Antibody side chains and a DUF4019 domain-containing protein

The target is a DUF4019 domain-containing protein from Gammaproteobacteria, its residues written without a prefix: MKKLILILSLCISSVAWANPMSGSSAAQEWLNIIDAGQYGESWQKAGSFFKSQLSQNKWESILKGIRIPLGKVTSRAELSAKKYSTLPGVPDGKYLVIQFKTEFQNKKSSTETLTLSKNSGQWLPVGYFIN

The starting antibody Fv, its heavy (H:) and light (L:) chains each numbered sequentially, is: VH: QVQLQQSDAELVKPGASVKISCKASGYFLILQLMHWAKQKPEQGLEWIGYIIFGSGITKYNEKFKGKATLTADKSSSTAYMQLNSLTSEDSAVYFCKREPSHHWGQGTTLTVSS VL: DIQMTQSPASLSVSVGETVTITCRASENIKNELAWYQQKQGKSPQLLVYAASKLADGVPSRFSGSGSGTQYSLKINSLQSEDFGSYYCQHDYGLPLTFGGGTRLEIK

This is the structural model for those sequences.
Amino acid sequence: MKKLILILSLCISSVAWANPMSGSSAAQEWLNIIDAGQYGESWQKAGSFFKSQLSQNKWESILKGIRIPLGKVTSRAELSAKKYSTLPGVPDGKYLVIQFKTEFQNKKSSTETLTLSKNSGQWLPVGYFIN
Amino acid sequence: QVQLQQSDAELVKPGASVKISCKASGYFLILQLMHWAKQKPEQGLEWIGYIIFGSGITKYNEKFKGKATLTADKSSSTAYMQLNSLTSEDSAVYFCKREPSHHWGQGTTLTVSS
Amino acid sequence: DIQMTQSPASLSVSVGETVTITCRASENIKNELAWYQQKQGKSPQLLVYAASKLADGVPSRFSGSGSGTQYSLKINSLQSEDFGSYYCQHDYGLPLTFGGGTRLEIK
């Protein structure tokens, strides 16, 4: 009993490490930031490739222009999630491209495409666009 | 490699309309944004506006509202600019430019002449 | 609208010289500034973005600097292929505006 309590204390310390997020969970968490209108934070939490392509100010300005007129998300469903080792215009690595069928208050049919990279060791957004 | 191919030069009469195309090739992960700019001979560049592929959201320089209409066909990766009620002041070279890559099309020369 | 005042309007210089082109914004643009080179009959090409970041494939003899309202493009050891026009452009807000341009002629 006393040895089990000590092992549990050490296991709690070891188990306190966060499990790596899945690509789908990382995608949802990031989209929740955008849905909340926190466009600057979405840039800050993106991968280094994303940040190298756009300034935070530019990202915020553009994303406000896209998302505010659409209104709130009323539904979002994953259509596909595909893994790639190569994508055009980026270093080879581990990529996940997720497509969502998304409805907004002011647009009933849209597709969101989110690309994540695991090149840093965790899934981070490196691409996002709405059709 | 991203390339932008614009439609051929146009010679048109005053009062007509013209539609200039800009076809993008290649792949971009982030936003697919197309800017348009005007350059008259021996004058600087003027920004006309942009369109976001997919969403179709546009922003215009106030100077060009009513003159220019930006559209896009996401299936063909082609952006269009229509210029209406043409006058000699619309004679210029018109460029498309893709962002974030900062690639420019080759330009389309528009000549408005009686 | 943010006005971009570019100087000089033209310059005549020899190969091997160093030139500086300046661009002043009517308000703080927080380094959201690009420099373009345009050769006669061609489209503009990006040299510098974010005021000081060199675009891929641009020779290291080009450099950008500045902040706030004052920005510069410097060309060290001018080469014959550097002649043409140069433009600054802010990308801080809408509308985007260009400087008036600088025509660089090689003696």
């Amino acid at each position: 009993m006393k040895k089990l309590i000590l092992i549990l204390s050490l296991c709690i310390s070891s188990v306190a490490w966060a499990n790596p997020m899945s690509g789908s969970s990382a995608a949802q968490e990031w989209l929740n930031i955008i849905d909340a209108g926190q466009y600057g934070e979405s840039w800050q939490k993106a991968g280094s490739f994303f940040k190298s392509q756009l300034s935070q100010n530019k990202w915020e300005s553009i994303l406000k222009g896209i998302r505010i007129p659409l209104g709130k998300v009323t539904s979002r469903a994953e259509l596909s999630a595909k893994k790639y080792s190569t994508l055009p215009g980026v270093p080879d690595g581990k990529y996940l491209v997720i497509q969502f069928k998304t409805e907004f208050q002011n647009k009933k049919s849209s597709t969101e495409t989110l690309t994540l990279s695991k090149n840093s060791g965790q899934w981070l957004p490196v691409g996002y666009f709405i059709n | 490699q991203v390339q932008l191919q614009q439609s051929d030069a146009e010679l048109v009469k005053p009062g007509a309309s013209v539609k200039i195309s800009c076809k993008a090739s290649g792949y971009f992960l982030i936003l697919q944004l197309m800017h348009w700019a005007k350059q008259k001979p021996e004058q600087g560049l003027e920004w006309i506006g942009y369109i976001i592929f997919g969403s179709g959201i546009t922003k215009y320089n106030e100077k060009f509202k009513g003159k220019a209409t930006l559209t896009a066909d996401k299936s063909s990766s082609t952006a269009y600019m229509q210029l209406n009620s043409l006058t000699s002041e619309d004679s210029a070279v018109y460029f498309c430019k893709r962002e974030p890559s900062h690639h420019w099309g080759q330009g389309t020369t528009l000549t408005v002449s009686s | 609208d943010i006005q971009m005042t570019q100087s000089p309007a033209s310059l005549s210089v020899s190969v091997g010289e160093t030139v500086t082109i300046t661009c002043r914004a009517s308000e703080n643009i927080k380094n959201e500034l690009a420099w373009y080179q345009q050769k006669q009959g061609k489209s503009p090409q990006l040299l510098v973005y974010a005021a000081s970041k060199l675009a891929d494939g641009v020779p290291s003899r080009f450099s950008g600097s500045g902040s706030g309202t004052q920005y510069s493009l410097k060309i060290n050891s001018l080469q014959s292929e550097d002649f043409g026009s140069y433009y600054c452009q802010h990308d801080y807000g809408l509308p985007l505006t260009f400087g008036g341009g600088t025509r660089l002629e090689i003696k």

Every structure and binding outcome here comes from computation rather than measurement.

1. How does H:F28L alter the way the antibody recognises the target? Predicted recognition worsens sharply. In the starting design, H:F28 lies in CDR-H1, the first heavy-chain binding loop, and only grazes F129. Leucine keeps the position hydrophobic but gives up the flat aromatic ring, and this candidate cannot be placed on the target with confidence. So faint a contact does not explain so large a loss, though the ring may help shape the loop. The starting design stays.

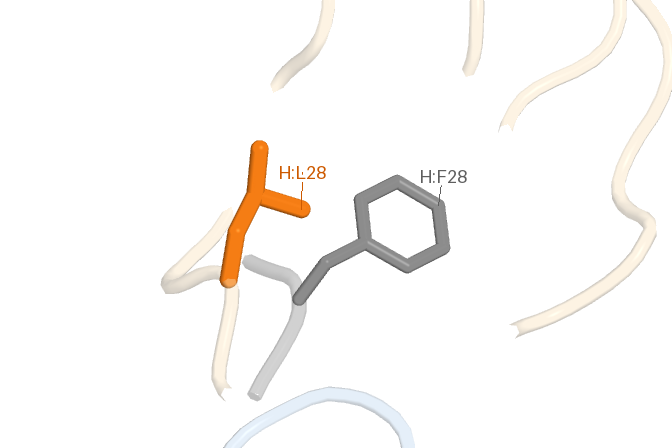
H:F28L is shown with the old side chain gray and the new one orange; target residues, blue in close-ups, are too distant to appear here. Only one of the repeated predictions is pictured each time, with dashes for its possible hydrogen bonds; the text goes by what most predictions agree on, which may be fewer bonds.

2. What does H:L29F mean for binding? Binding is predicted to be reduced. H:L29, in CDR-H1, rests against F49 and T115 while its backbone hydrogen-bonds to the backbone of Y128. Phenylalanine is also hydrophobic, but it exchanges a branched side chain for a rigid ring. No dependable bound arrangement emerges, so the cause of the loss stays open, and the result says little about aromatic residues in general. The replacement is dropped.

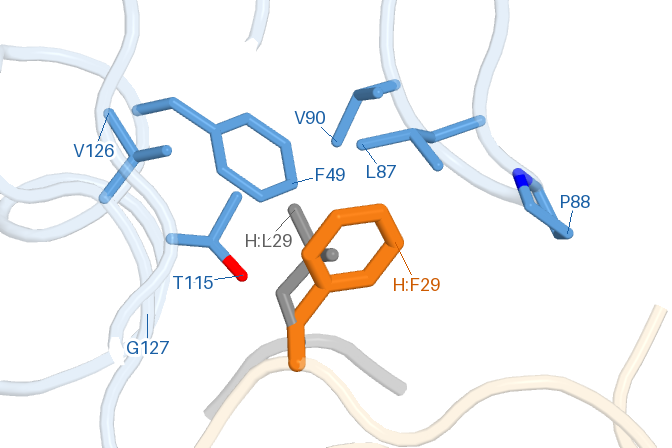
H:L29F is shown with target residues F49, L87, P88, V90, T115, V126 and G127.

3. What is the predicted effect of H:H35W on binding? Decline. H:H35, at the end of CDR-H1, just brushes K58, the target lysine that forms salt bridges with H:E99 and L:D91. The much larger tryptophan might crowd that charged cluster or disturb the antibody's own packing, but its contacts are too uncertain to tell. Histidine is kept.

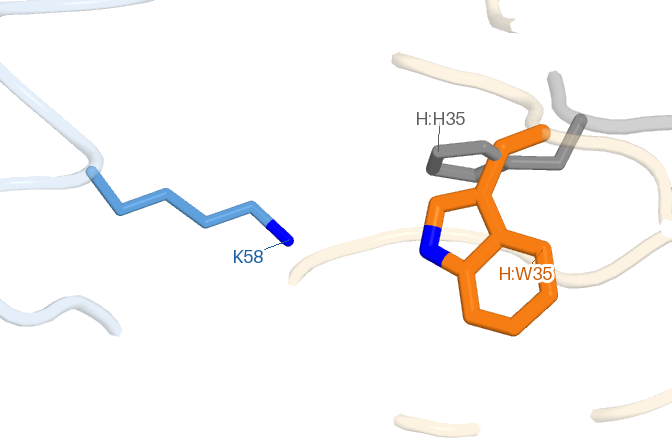
H:H35W is shown beside target residue K58.

4. Does H:Y27E reduce how well the antibody holds onto the target? Yes, the predicted hold is greatly reduced. H:Y27 in CDR-H1 lies against P88, and aromatic rings generally make good partners for proline. Glutamate offers a negative charge in place of that broad face, which plausibly suits this nonpolar spot poorly, although the candidate has no trustworthy placement to confirm it. The starting design remains the best design so far.

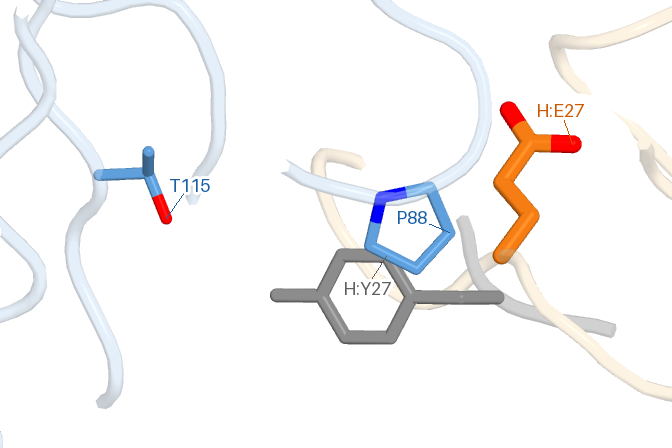
H:Y27E is shown with target residues P88 and T115.

5. How does H:I52K change recognition of the target? Recognition is predicted to become far worse. H:I52 in CDR-H2 meets I66, as do H:I57 and H:L31, forming a hydrophobic cluster on a target helix. Where the lysine version would sit is unclear. A likely difficulty is that burying its charge among these side chains would strip away water without supplying a partner. Isoleucine stays.

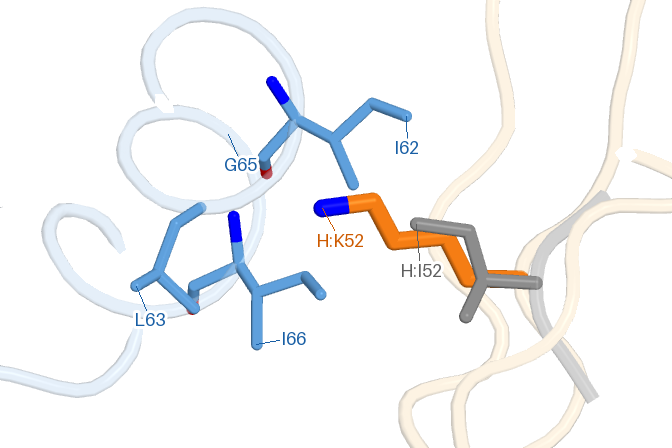
H:I52K, overlaid on the earlier design's pose, is shown with target residues I62, L63, G65 and I66.

6. What is the binding consequence of H:I30Y? Reduced binding is predicted. H:I30 in CDR-H1 nestles against F50 and Q53. Tyrosine is longer and ends in a polar hydroxyl, and the modelled complex becomes unreliable with it. The site may prefer a compact, branched hydrophobic residue, though that is an inference from a single replacement. The candidate is set aside.

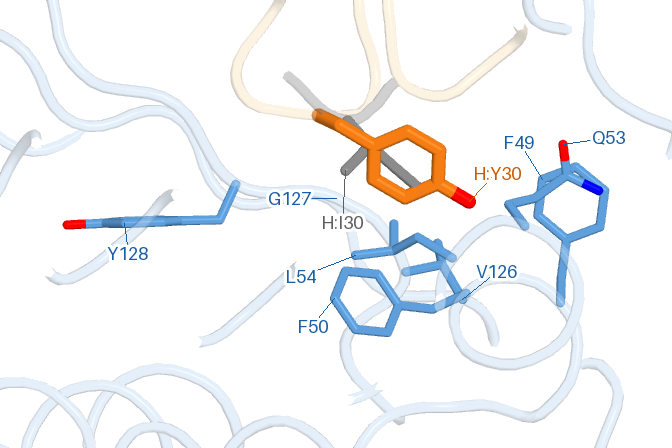
H:I30Y is shown among target residues F49, F50, Q53, L54, V126, G127 and Y128.

7. Which word describes the computed effect of H:Y27L on binding? Decline. Leucine replaces the CDR-H1 ring that lies on P88 with a smaller aliphatic group, whose contacts cannot be assigned confidently. The loss is milder than with glutamate, which suggests that hydrophobic character supplies part of what this position needs and that tyrosine's shape or hydroxyl supplies more. The starting design is still the best design so far.

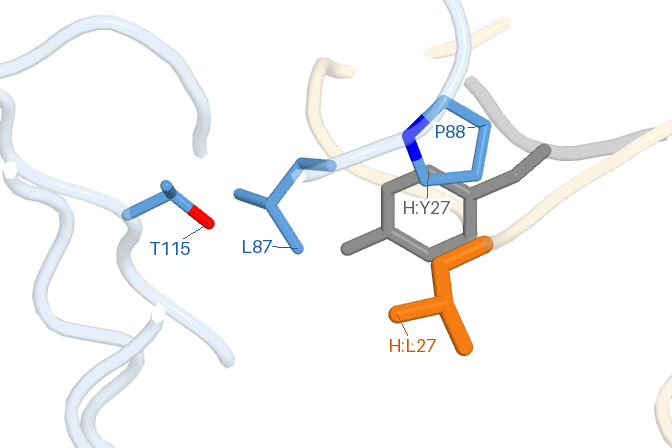
H:Y27L is shown with target residues L87, P88 and T115.

8. Does H:L31F loosen the antibody's hold on the target? No, the predicted hold becomes firmer. H:L31 in CDR-H1 touches W59 and I66. Phenylalanine keeps these partners and also reaches I62, L63, Y128, F129 and I130, while its backbone gains a hydrogen bond to the backbone of Y128. The ring appears to fill a hydrophobic hollow between helix and strand that leucine only partly occupies. H:L31F is carried forward.

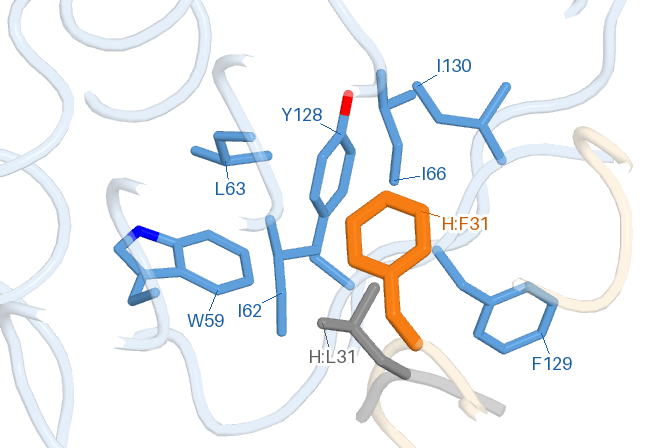
H:L31F is shown among target residues W59, I62, L63, I66, Y128, F129 and I130.

9. How does L:Y49F affect the way the target is recognised? Predicted recognition is essentially unchanged. This framework residue makes only glancing contact with S52, whether it is tyrosine or phenylalanine. The replacement removes just the hydroxyl, which therefore seems to contribute little here. The best design so far keeps L:Y49.

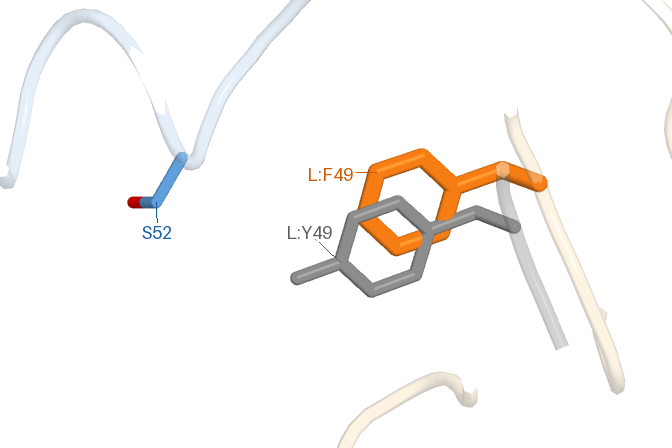
L:Y49F is shown beside target residue S52.

10. What does L:E32S do to binding? Binding is expected to weaken. L:E32 in CDR-L1 hydrogen-bonds to S55, whereas serine loses that bond and merely skims N57. Serine can form hydrogen bonds too, but it is probably too short to span the gap that glutamate bridges. Glutamate is retained.

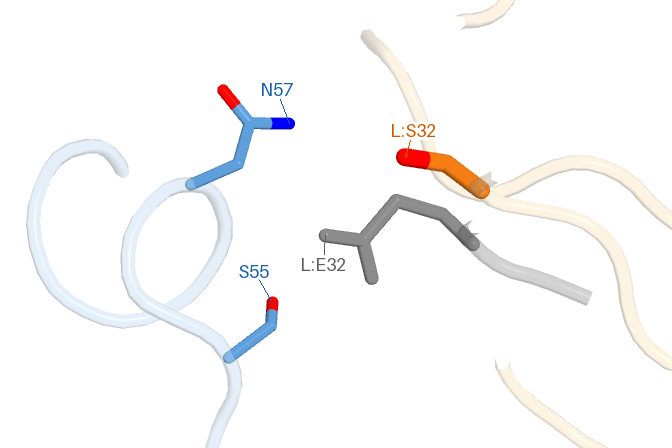
L:E32S is shown with target residues S55 and N57.

11. In brief, what is the predicted effect of H:P100L on binding? A steep decline. In the best design so far, H:P100 in CDR-H3 sits against Q53. Leucine brings a larger, purely nonpolar side chain, and the candidate yields no convincing bound structure. Branched, greasy bulk may be a poor match beside the polar glutamine, but the contacts cannot establish this. The replacement is not kept.

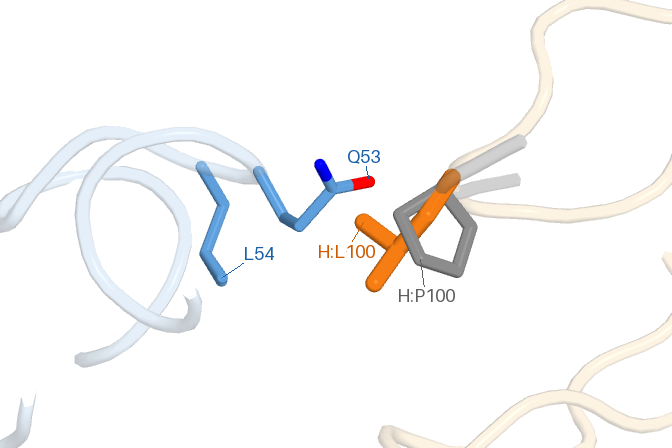
H:P100L is shown with target residues Q53 and L54.

12. Does H:L29Y weaken the antibody's grip on the target? No, the modelled grip tightens. In the best design so far, H:L29 contacts F49, V90 and T115. Tyrosine preserves these contacts and the backbone hydrogen bond with Y128, adds packing against L87, and hydrogen-bonds to the backbone of P88. Since phenylalanine fares worse than leucine here, the hydroxyl may be what makes the ring worthwhile. That comparison is imperfect, because the phenylalanine candidate lacks H:L31F. H:L29Y now joins H:L31F in the best design so far.

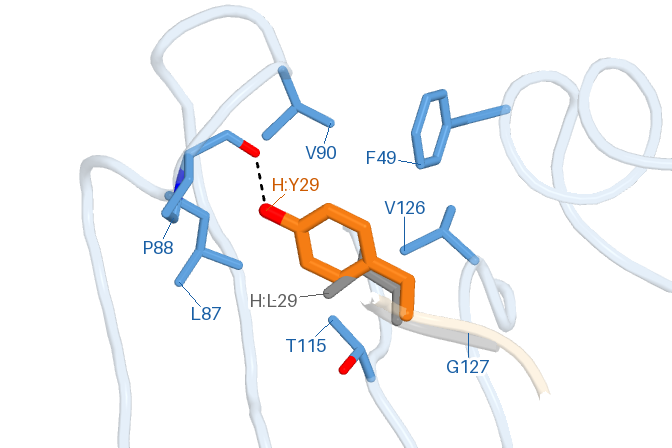
H:L29Y is shown with target residues F49, L87, P88, V90, T115, V126 and G127.

13. How does H:Y29P alter recognition? Computed recognition becomes much poorer. Proline retains contact with T115 and the backbone bond with Y128, but gives up F49, L87, V90 and the hydrogen bond to P88. Nearby, H:F28 loses its packing with F129, H:I30 with L54, and H:F31 with L63. New contacts of H:Y27 with L87 and H:P100 with L54, plus a backbone bond between H:S55 and I130, evidently do not compensate. The small, constrained proline probably leaves the site underfilled and shifts CDR-H1. Tyrosine stays.

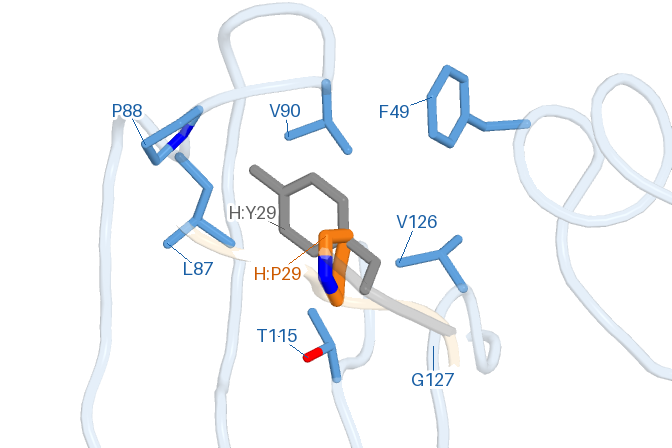
H:Y29P is shown with target residues F49, L87, P88, V90, T115, V126 and G127.

14. What is the consequence of H:P100E for binding? Enhanced binding is predicted. Glutamate lies against Q53 just as proline does, and the new contacts appear elsewhere. Neighbouring H:S101 gains hydrogen bonds to Q53 through its backbone and side chain, and L:E32 now packs against S55. Releasing proline's constraint may let CDR-H3 settle closer, but leucine releases it too and fares far worse, so glutamate's polarity or shape probably matters as well. H:P100E is carried forward.

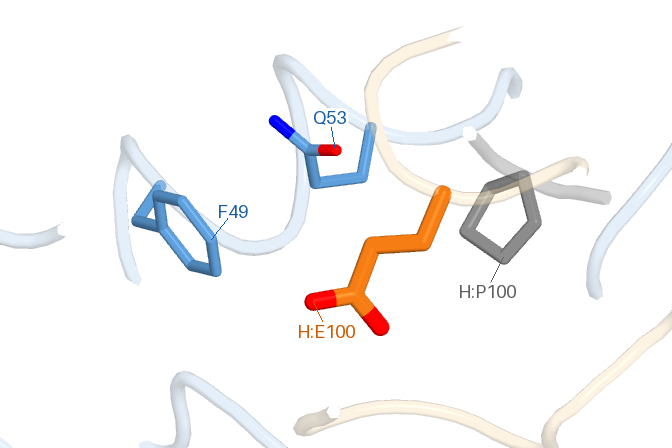
H:P100E is shown with target residues F49 and Q53.

The best design overall combines H:L29Y, H:L31F and H:P100E. Its interface is modelled with confidence, and it is predicted to bind far better than the starting design.

Its sequence is: VH: QVQLQQSDAELVKPGASVKISCKASGYFYIFQLMHWAKQKPEQGLEWIGYIIFGSGITKYNEKFKGKATLTADKSSSTAYMQLNSLTSEDSAVYFCKREESHHWGQGTTLTVSS VL: DIQMTQSPASLSVSVGETVTITCRASENIKNELAWYQQKQGKSPQLLVYAASKLADGVPSRFSGSGSGTQYSLKINSLQSEDFGSYYCQHDYGLPLTFGGGTRLEIK

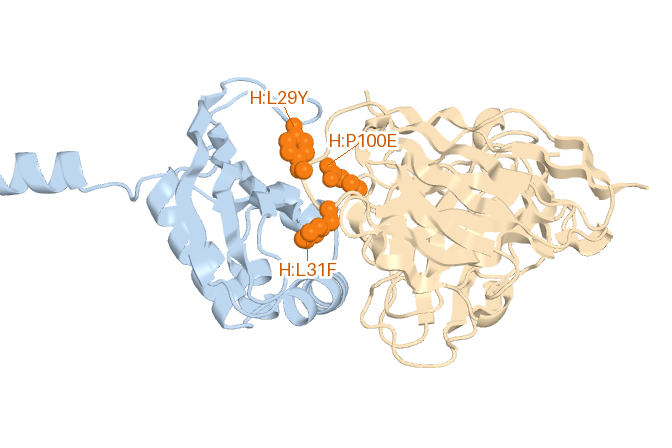
The whole final complex is shown with the target pale blue, the antibody pale orange and the side chains that differ from the start as orange spheres.

What does this target want from a binder? The predictions favor a hydrophobic, largely aromatic CDR-H1 that hydrogen-bonds to the backbone of Y128. H:F31 fills the space between the W59 to I66 helix and the Y128 to I130 strand, while H:Y29 combines nonpolar packing with a hydrogen bond to the backbone of P88. Around them, the preferred residues are aromatic at H:Y27 and H:F28, and branched and hydrophobic at H:I30 and H:I52.

On the polar part of the site, the predictions favor glutamate at H:E100, beside Q53, and at L:E32, where it reaches S55. The salt bridges from H:E99 and L:D91 to K58 are present in both the starting and final designs, though no candidate tests them directly. The hydroxyl of L:Y49 appears dispensable.

The predictions disfavor a charge at H:Y27 or H:I52, loss of the rings at H:Y27 or H:F28, proline in place of H:Y29, and a short side chain at L:E32. They also caution against adding bulk for its own sake, since H:L29F, H:I30Y, H:H35W and H:P100L all lower computed binding.